Substitutions in a minibinder against a Protein NO VEIN C-terminal domain-containing protein

The target is a Protein NO VEIN C-terminal domain-containing protein from Bacteroidota.

Target sequence, possibly a single domain: MKSVSFEIPTEQLNKLLEMYPNKGKNSDVGNIAVMVAELYFKSLDPDSIFTRGSIDLQVTSKGRTENYEIKGTEDADIAWAKLKVSSRQCYDELVAGMILIRVTNIRNAKVILHFMKYGEDFTMVEEPRWSIKKVSNK

Starting minibinder sequence: NEEEEEEEEEAEEEEEEEEEEEQEELRNGGKGASPFRIAFIMLRMLAREIAKRNGFSFKELQALKQFLASILFELFQ

Predicted structure:
Amino acid sequence: MKSVSFEIPTEQLNKLLEMYPNKGKNSDVGNIAVMVAELYFKSLDPDSIFTRGSIDLQVTSKGRTENYEIKGTEDADIAWAKLKVSSRQCYDELVAGMILIRVTNIRNAKVILHFMKYGEDFTMVEEPRWSIKKVSNK
Amino acid sequence: NEEEEEEEEEAEEEEEEEEEEEQEELRNGGKGASPFRIAFIMLRMLAREIAKRNGFSFKELQALKQFLASILFELFQ
């Protein structure tokens, strides 16, 4: 597992916290984490190009393109118990070798990006859940 | 695919909560919010309206929201 400490510039951190102010809200945490990952990749190559869509983050840098799954947490550590896969597509891509970036310590100037590979750094298990649905009147 | 439907429902509930909270923030005169925060909220409201009018999927709405957020983030350096 490769772990990298990254210092977010104060001006940019302040804007991220204004955009996504709700502590503990999953969408805010996720949005910050992706934007922090983008800032990190820009610090390595200012000409990095980012694409989002069905994949959380696609980074094109120096003629190479890689896909990443981004999972943020406000916890200082990886918080393994909170780390979930949300779709079959994401699961399949992780198994196929897509890198998972766990961004920890979100909302602070100093964050840690953990680059993780399926089989080397983590495994995945199914967790069944039950949805309550309205009876169909169709 | 039931698992994908469940995740969409949870995310849609979160979207509805986000919209309600932002509308309340605007009704309170932007309670301590900067012009930057207000502009961001207005862009999210615009994204939701565009998505509604054009039949965007939830994922397309999220992509539009992120695109507008990136533009705003760069403009207010």

All structures and all changes in binding are computational predictions, and none has been checked by experiment.

The first mutant carries the binder substitutions F36→L/R37→G, and its predicted affinity decreases relative to the starting design, which serves as the reference. In the binder's second helix, F36 lies against target K15, E18 and M19, while R37 hydrogen-bonds to the backbone of target E18 and M19 and rests on P21. The mutant cannot be placed reliably on the target. Glycine lacks a side chain to make those bonds and may weaken the helix, but the two substitutions are not separated here.

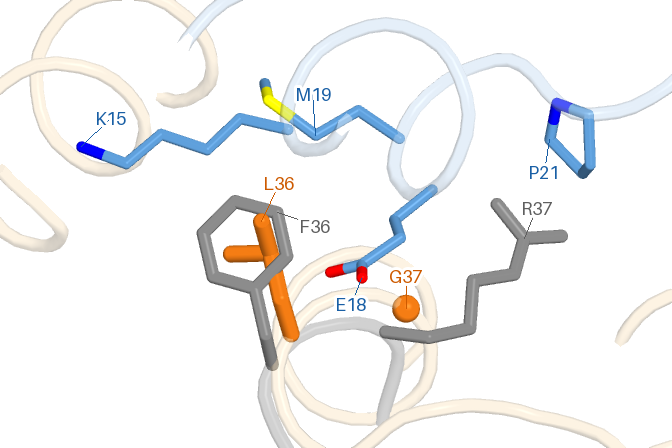
Binder F36→L/R37→G with target K15, E18, M19 and P21; old side chains are gray, new ones orange and target residues blue. The close-ups each come from a single predicted structure, whose polar contacts are dashed; some don't hold up in repeat predictions, and the text doesn't count them.

E10→L leaves predicted affinity essentially unchanged. Binder E10, in the first helix, forms a salt bridge with target R129, whereas leucine finds no lasting partner. Binder E7 also loses contact with target S86. Neither interaction appears to contribute much, and the starting design remains the reference.

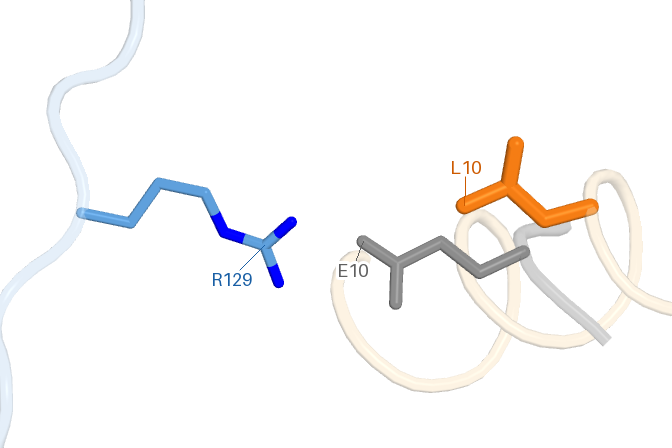
Binder E10→L with target R129.

With F36→N/A69→G/F76→W, predicted affinity decreases. In the reference, binder F36 covers target K15, E18 and M19, binder A69 in the third helix grazes target M19 and Y20, and binder F76 in the terminal loop meets target K15 through packing and a backbone hydrogen bond. The mutant's binding position is uncertain. Asparagine offers less nonpolar surface and glycine tends to loosen helices, but no single cause can be assigned.

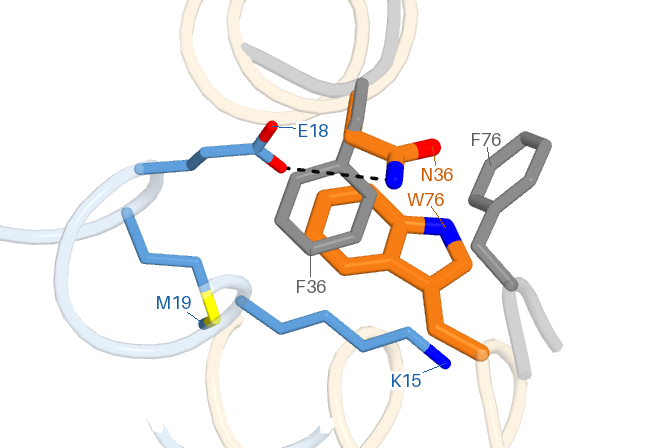
Binder F36→N/F76→W with target K15, E18 and M19.

N1→S/Q66→L increases predicted affinity. Binder position 1 makes no persistent contact in either form. In the third helix, Q66 hydrogen-bonds to target N31 and R52, and leucine exchanges these bonds for packing against N31, V34 and R52. Nonpolar contact with the valine and the arginine's aliphatic stem plausibly explains the gain, although Q66→L is not tested alone. The gain comes despite lost packing between binder R37 and target P21 and between binder F73 and target M19. This mutant becomes the reference.

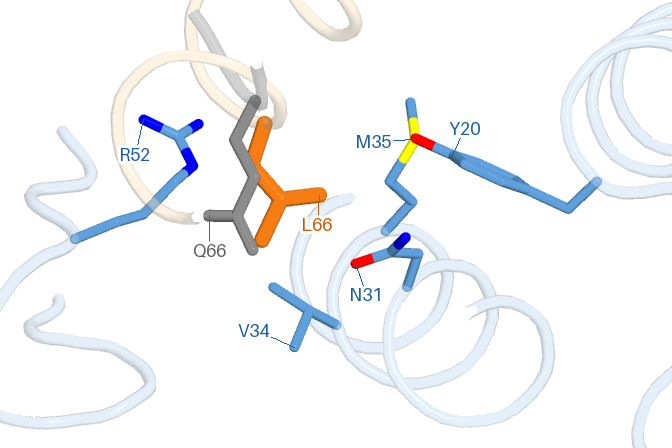
Binder Q66→L with target Y20, N31, V34, M35 and R52.

After E3→L, predicted affinity is about the same. Binder E3, in the N-terminal loop, only brushes target E127 and R129. Leucine settles against R129, and binder E2 gains a salt bridge with target K133. These added contacts bring no evident benefit, perhaps because the loop is mobile, and the substitution is not kept.

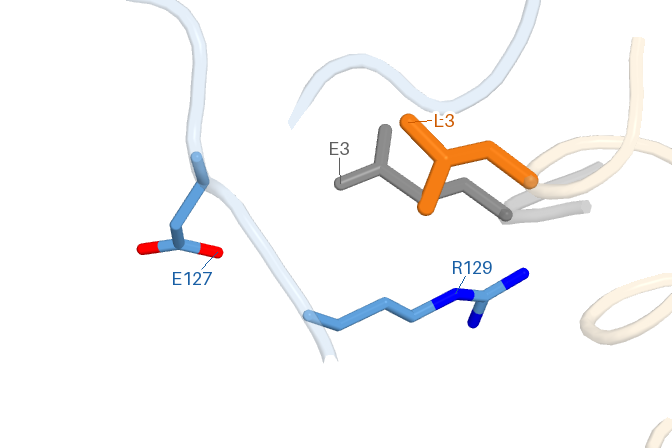
Binder E3→L with target E127 and R129.

F36→L on its own produces a large increase in predicted affinity and is carried forward. Leucine touches the same target residues as phenylalanine: K15, E18 and M19. Nearby, binder R37 regains target P21 but gives up its packing and hydrogen bond with target E18. Binder A63 now meets target G53, and the backbone of binder F73 hydrogen-bonds to target K15. The smaller side chain may therefore let both helices seat better. The result also points to R37→G as the liability in the first mutant, although the backgrounds differ.

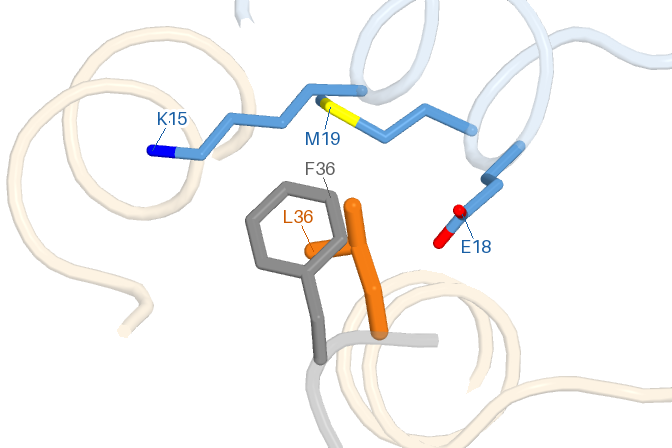
Binder F36→L with target K15, E18 and M19.

E6→A has no appreciable effect on predicted affinity, and the reference stands. Alanine removes the hydrogen bond from this binder loop position to target S131, which thus seems dispensable. Contacts of binder A63 with target G53 and binder L66 with target M35 also lapse without apparent cost.

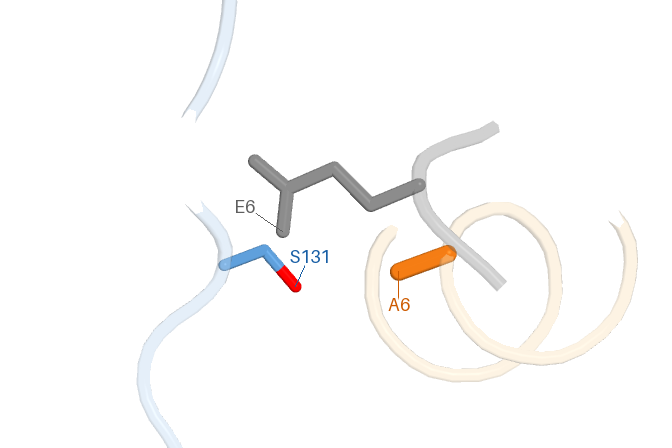
Binder E6→A with target S131.

For E7→V, predicted affinity holds level, so the substitution is set aside. The salt bridge from binder E7 to target R129 gives way to a glancing contact with target S86, and the same contacts of binder A63 and L66 disappear. An ion pair on a loop may gain little over the interactions its charges make with water.

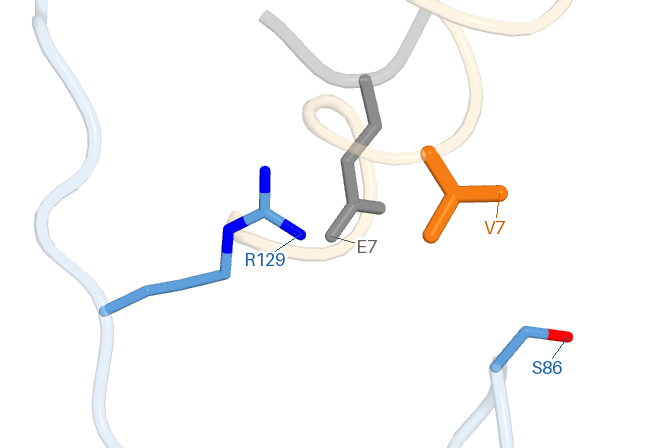
Binder E7→V with target S86 and R129.

The mutant E2→P/E3→A/E74→D roughly matches the reference in predicted affinity and is not adopted. Proline loses the salt bridge of binder E2 with target K133 and only skims target S131, while alanine loses a marginal contact with target R129. In the third helix, aspartate preserves the salt bridge from binder position 74 to target K42. Binder A63 parts from target G53. Again, the loop's acidic side chains appear replaceable.

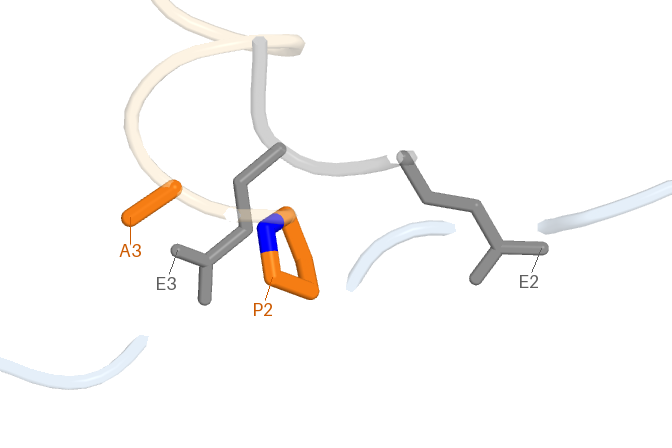
Binder E2→P/E3→A, with the old binder superimposed on the new pose and no target residue near enough to draw.

E6→M leaves predicted affinity about where it was. Like alanine, methionine forfeits the hydrogen bond to target S131 and makes no stable contact in its place, and binder A63 leaves target G53. A longer nonpolar side chain seems to offer nothing here, and the reference is retained.

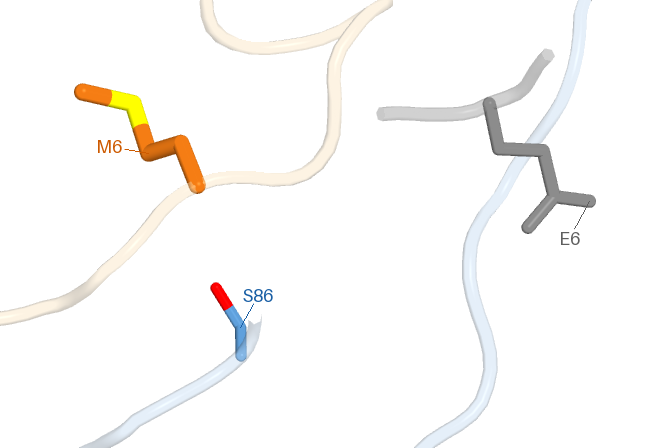
Binder E6→M with target S86, the old binder superimposed on the new pose.

With E2→M/F40→Y/A63→P, predicted affinity decreases sharply. Methionine loses the salt bridge to target K133. Tyrosine, in the second helix, keeps the packing of F40 against target M19 and Y20 and adds a hydrogen bond to Y20. Proline keeps the contact of A63 with target G53 but not with R52. The binder shifts: its S34 comes against target E18, its own E18 loses a salt bridge to target K25, and its L66 leaves target V34 and M35. Distortion of the third helix by proline is a plausible cause, but a contribution from tyrosine cannot be excluded.

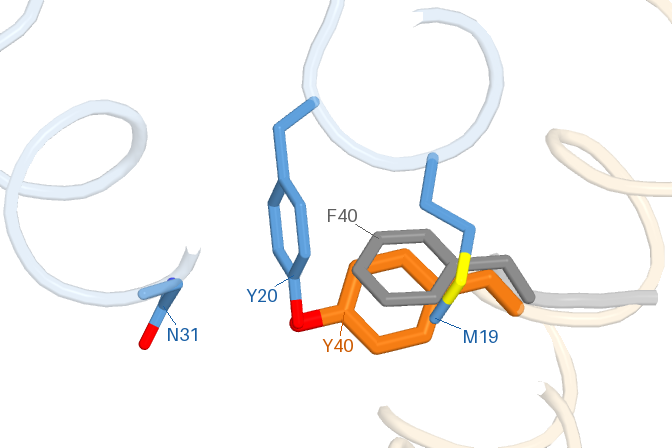
Binder F40→Y with target M19, Y20 and N31.

F73→Y causes a large decrease in predicted affinity. Binder F73, in the third helix, sits among target Q12, K15, L16, M19, M35 and L39. Tyrosine retains these neighbors and the backbone hydrogen bond to K15, and adds a bond to the backbone of Q12, so the contacts alone do not explain the loss. The largely nonpolar pocket may lack room for the hydroxyl, or stripping water from it may cost more than the new bond returns.

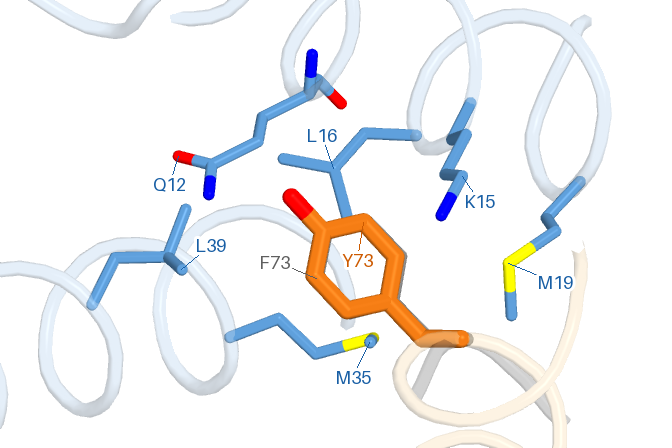
Binder F73→Y with target Q12, K15, L16, M19, M35 and L39.

For R37→D/F40→I, predicted affinity decreases steeply, and no dependable model of the complex emerges. In the reference, binder R37 engages the target M19 backbone and P21, and binder F40 lies on target M19 and Y20. Aspartate cannot donate arginine's hydrogen bond and may be repelled by target E18, while β-branched isoleucine may fit poorly where a flat ring sat. Either or both could be responsible.

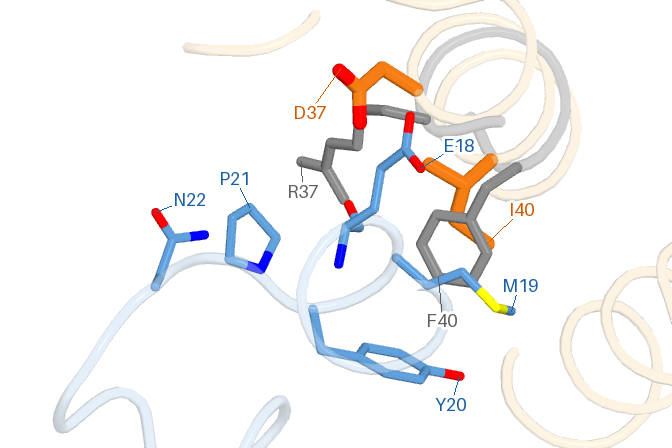
Binder R37→D/F40→I with target E18, M19, Y20, P21 and N22.

E6→L/R37→V decreases predicted affinity. Leucine trades the hydrogen bond to target S131 for contact with target R129. Valine touches target E18 but loses arginine's hold on the M19 backbone and P21. Since binder position 6 tolerates alanine and methionine, removal of R37 is the likelier cause.

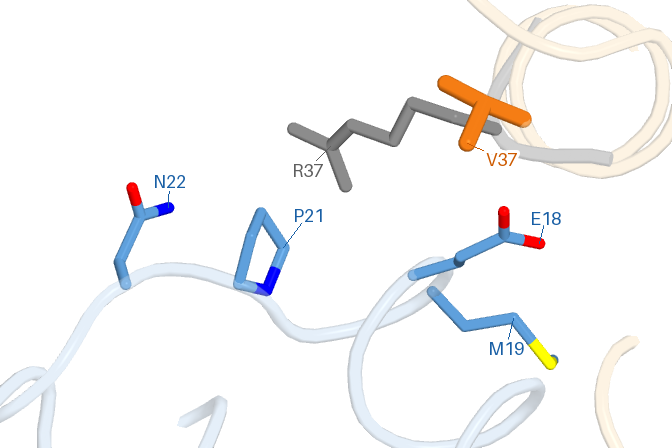
Binder R37→V with target E18, M19, P21 and N22.

The pair E6→L/L36→V gives a large decrease in predicted affinity. Here binder L6 has no stable partner. Binder V36 still meets target E18 and M19 but no longer reaches K15, against which binder F76 now rests. Binder A63 loses target G53, and binder L66 loses target N31 and M35. Valine, shorter and less suited to a helix than leucine, probably accounts for the decline, given the tolerance of position 6.

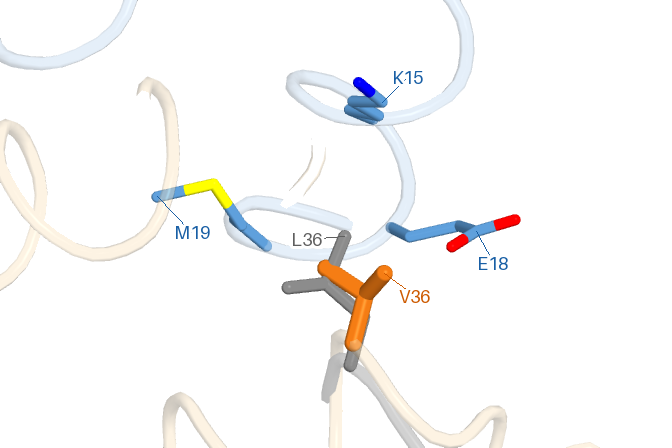
Binder L36→V with target K15, E18 and M19.

With E4→D/E21→R/F40→H, predicted affinity increases, and the mutant becomes the reference. Binder position 4 has no lasting contact before or after. Arginine at binder position 21, in the first helix, replaces a salt bridge to target K25 with a nearby like charge. Binder E18 also loses its bridge to K25, and binder L66 leaves target M35. Histidine preserves ring packing against target M19 and Y20 while adding a hydrogen bond to the M19 backbone. That bond is the most plausible source of the gain, although no mutant isolates it.

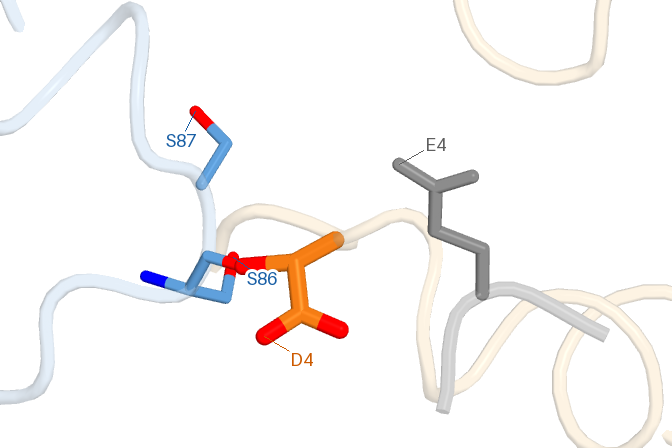
Binder E4→D with target S86 and S87, the old binder superimposed on the new pose.

F76→W makes little difference to predicted affinity and is not retained. The binder's backbone hydrogen bond to target K15 persists, and tryptophan adds packing against that lysine. The extra aromatic surface, so close to the end of the chain, appears to be of little value.

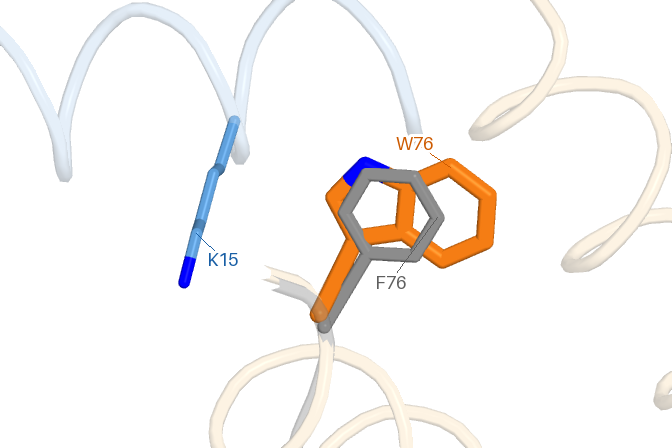
Binder F76→W with target K15.

The best design overall carries N1→S/E4→D/E21→R/F36→L/F40→H/Q66→L. Its predicted affinity is far higher than that of the starting design, and its interface is modelled with confidence.

Final minibinder sequence: SEEDEEEEEEAEEEEEEEEEREQEELRNGGKGASPLRIAHIMLRMLAREIAKRNGFSFKELQALKLFLASILFELFQ

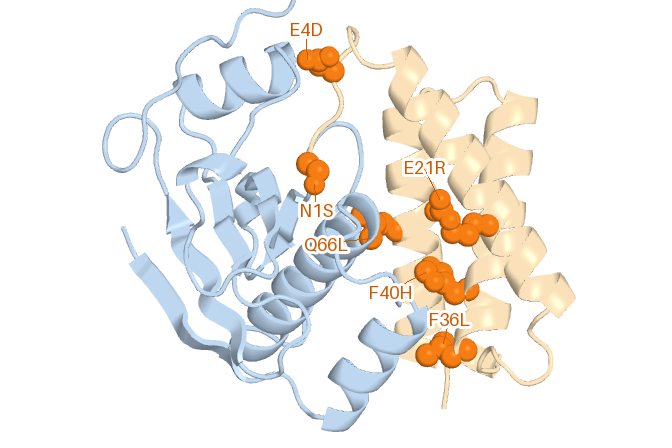
The final complex, with the target pale blue, the binder pale orange and side chains that differ from the start as orange spheres.

The predictions favor a binder that uses its second and third helices to cover the target surface around K15, M19 and Y20. At binder position 36 they prefer leucine to phenylalanine, and mutants containing valine or asparagine there fare worse. Position 37 appears to need arginine's reach to the target backbone, since every mutant replacing it loses predicted affinity, though always alongside another substitution. Position 40 seems best served by a compact ring that can hydrogen-bond, such as histidine. In the third helix, the favored residues are leucine at 66, against target N31, V34 and R52, and phenylalanine at 73, in the nonpolar pocket. The final model also pairs binder K59 with target D56 and binder S70 with target E38 and R52, but neither position is tested.

The predictions argue against a hydroxyl on the ring at binder position 73 and, less directly, against glycine or proline in these two helices and β-branched residues at 36, 37 and 40. Changes confined to the acidic N-terminal loop or to E10 matter little, and an added contact does not by itself imply higher predicted affinity.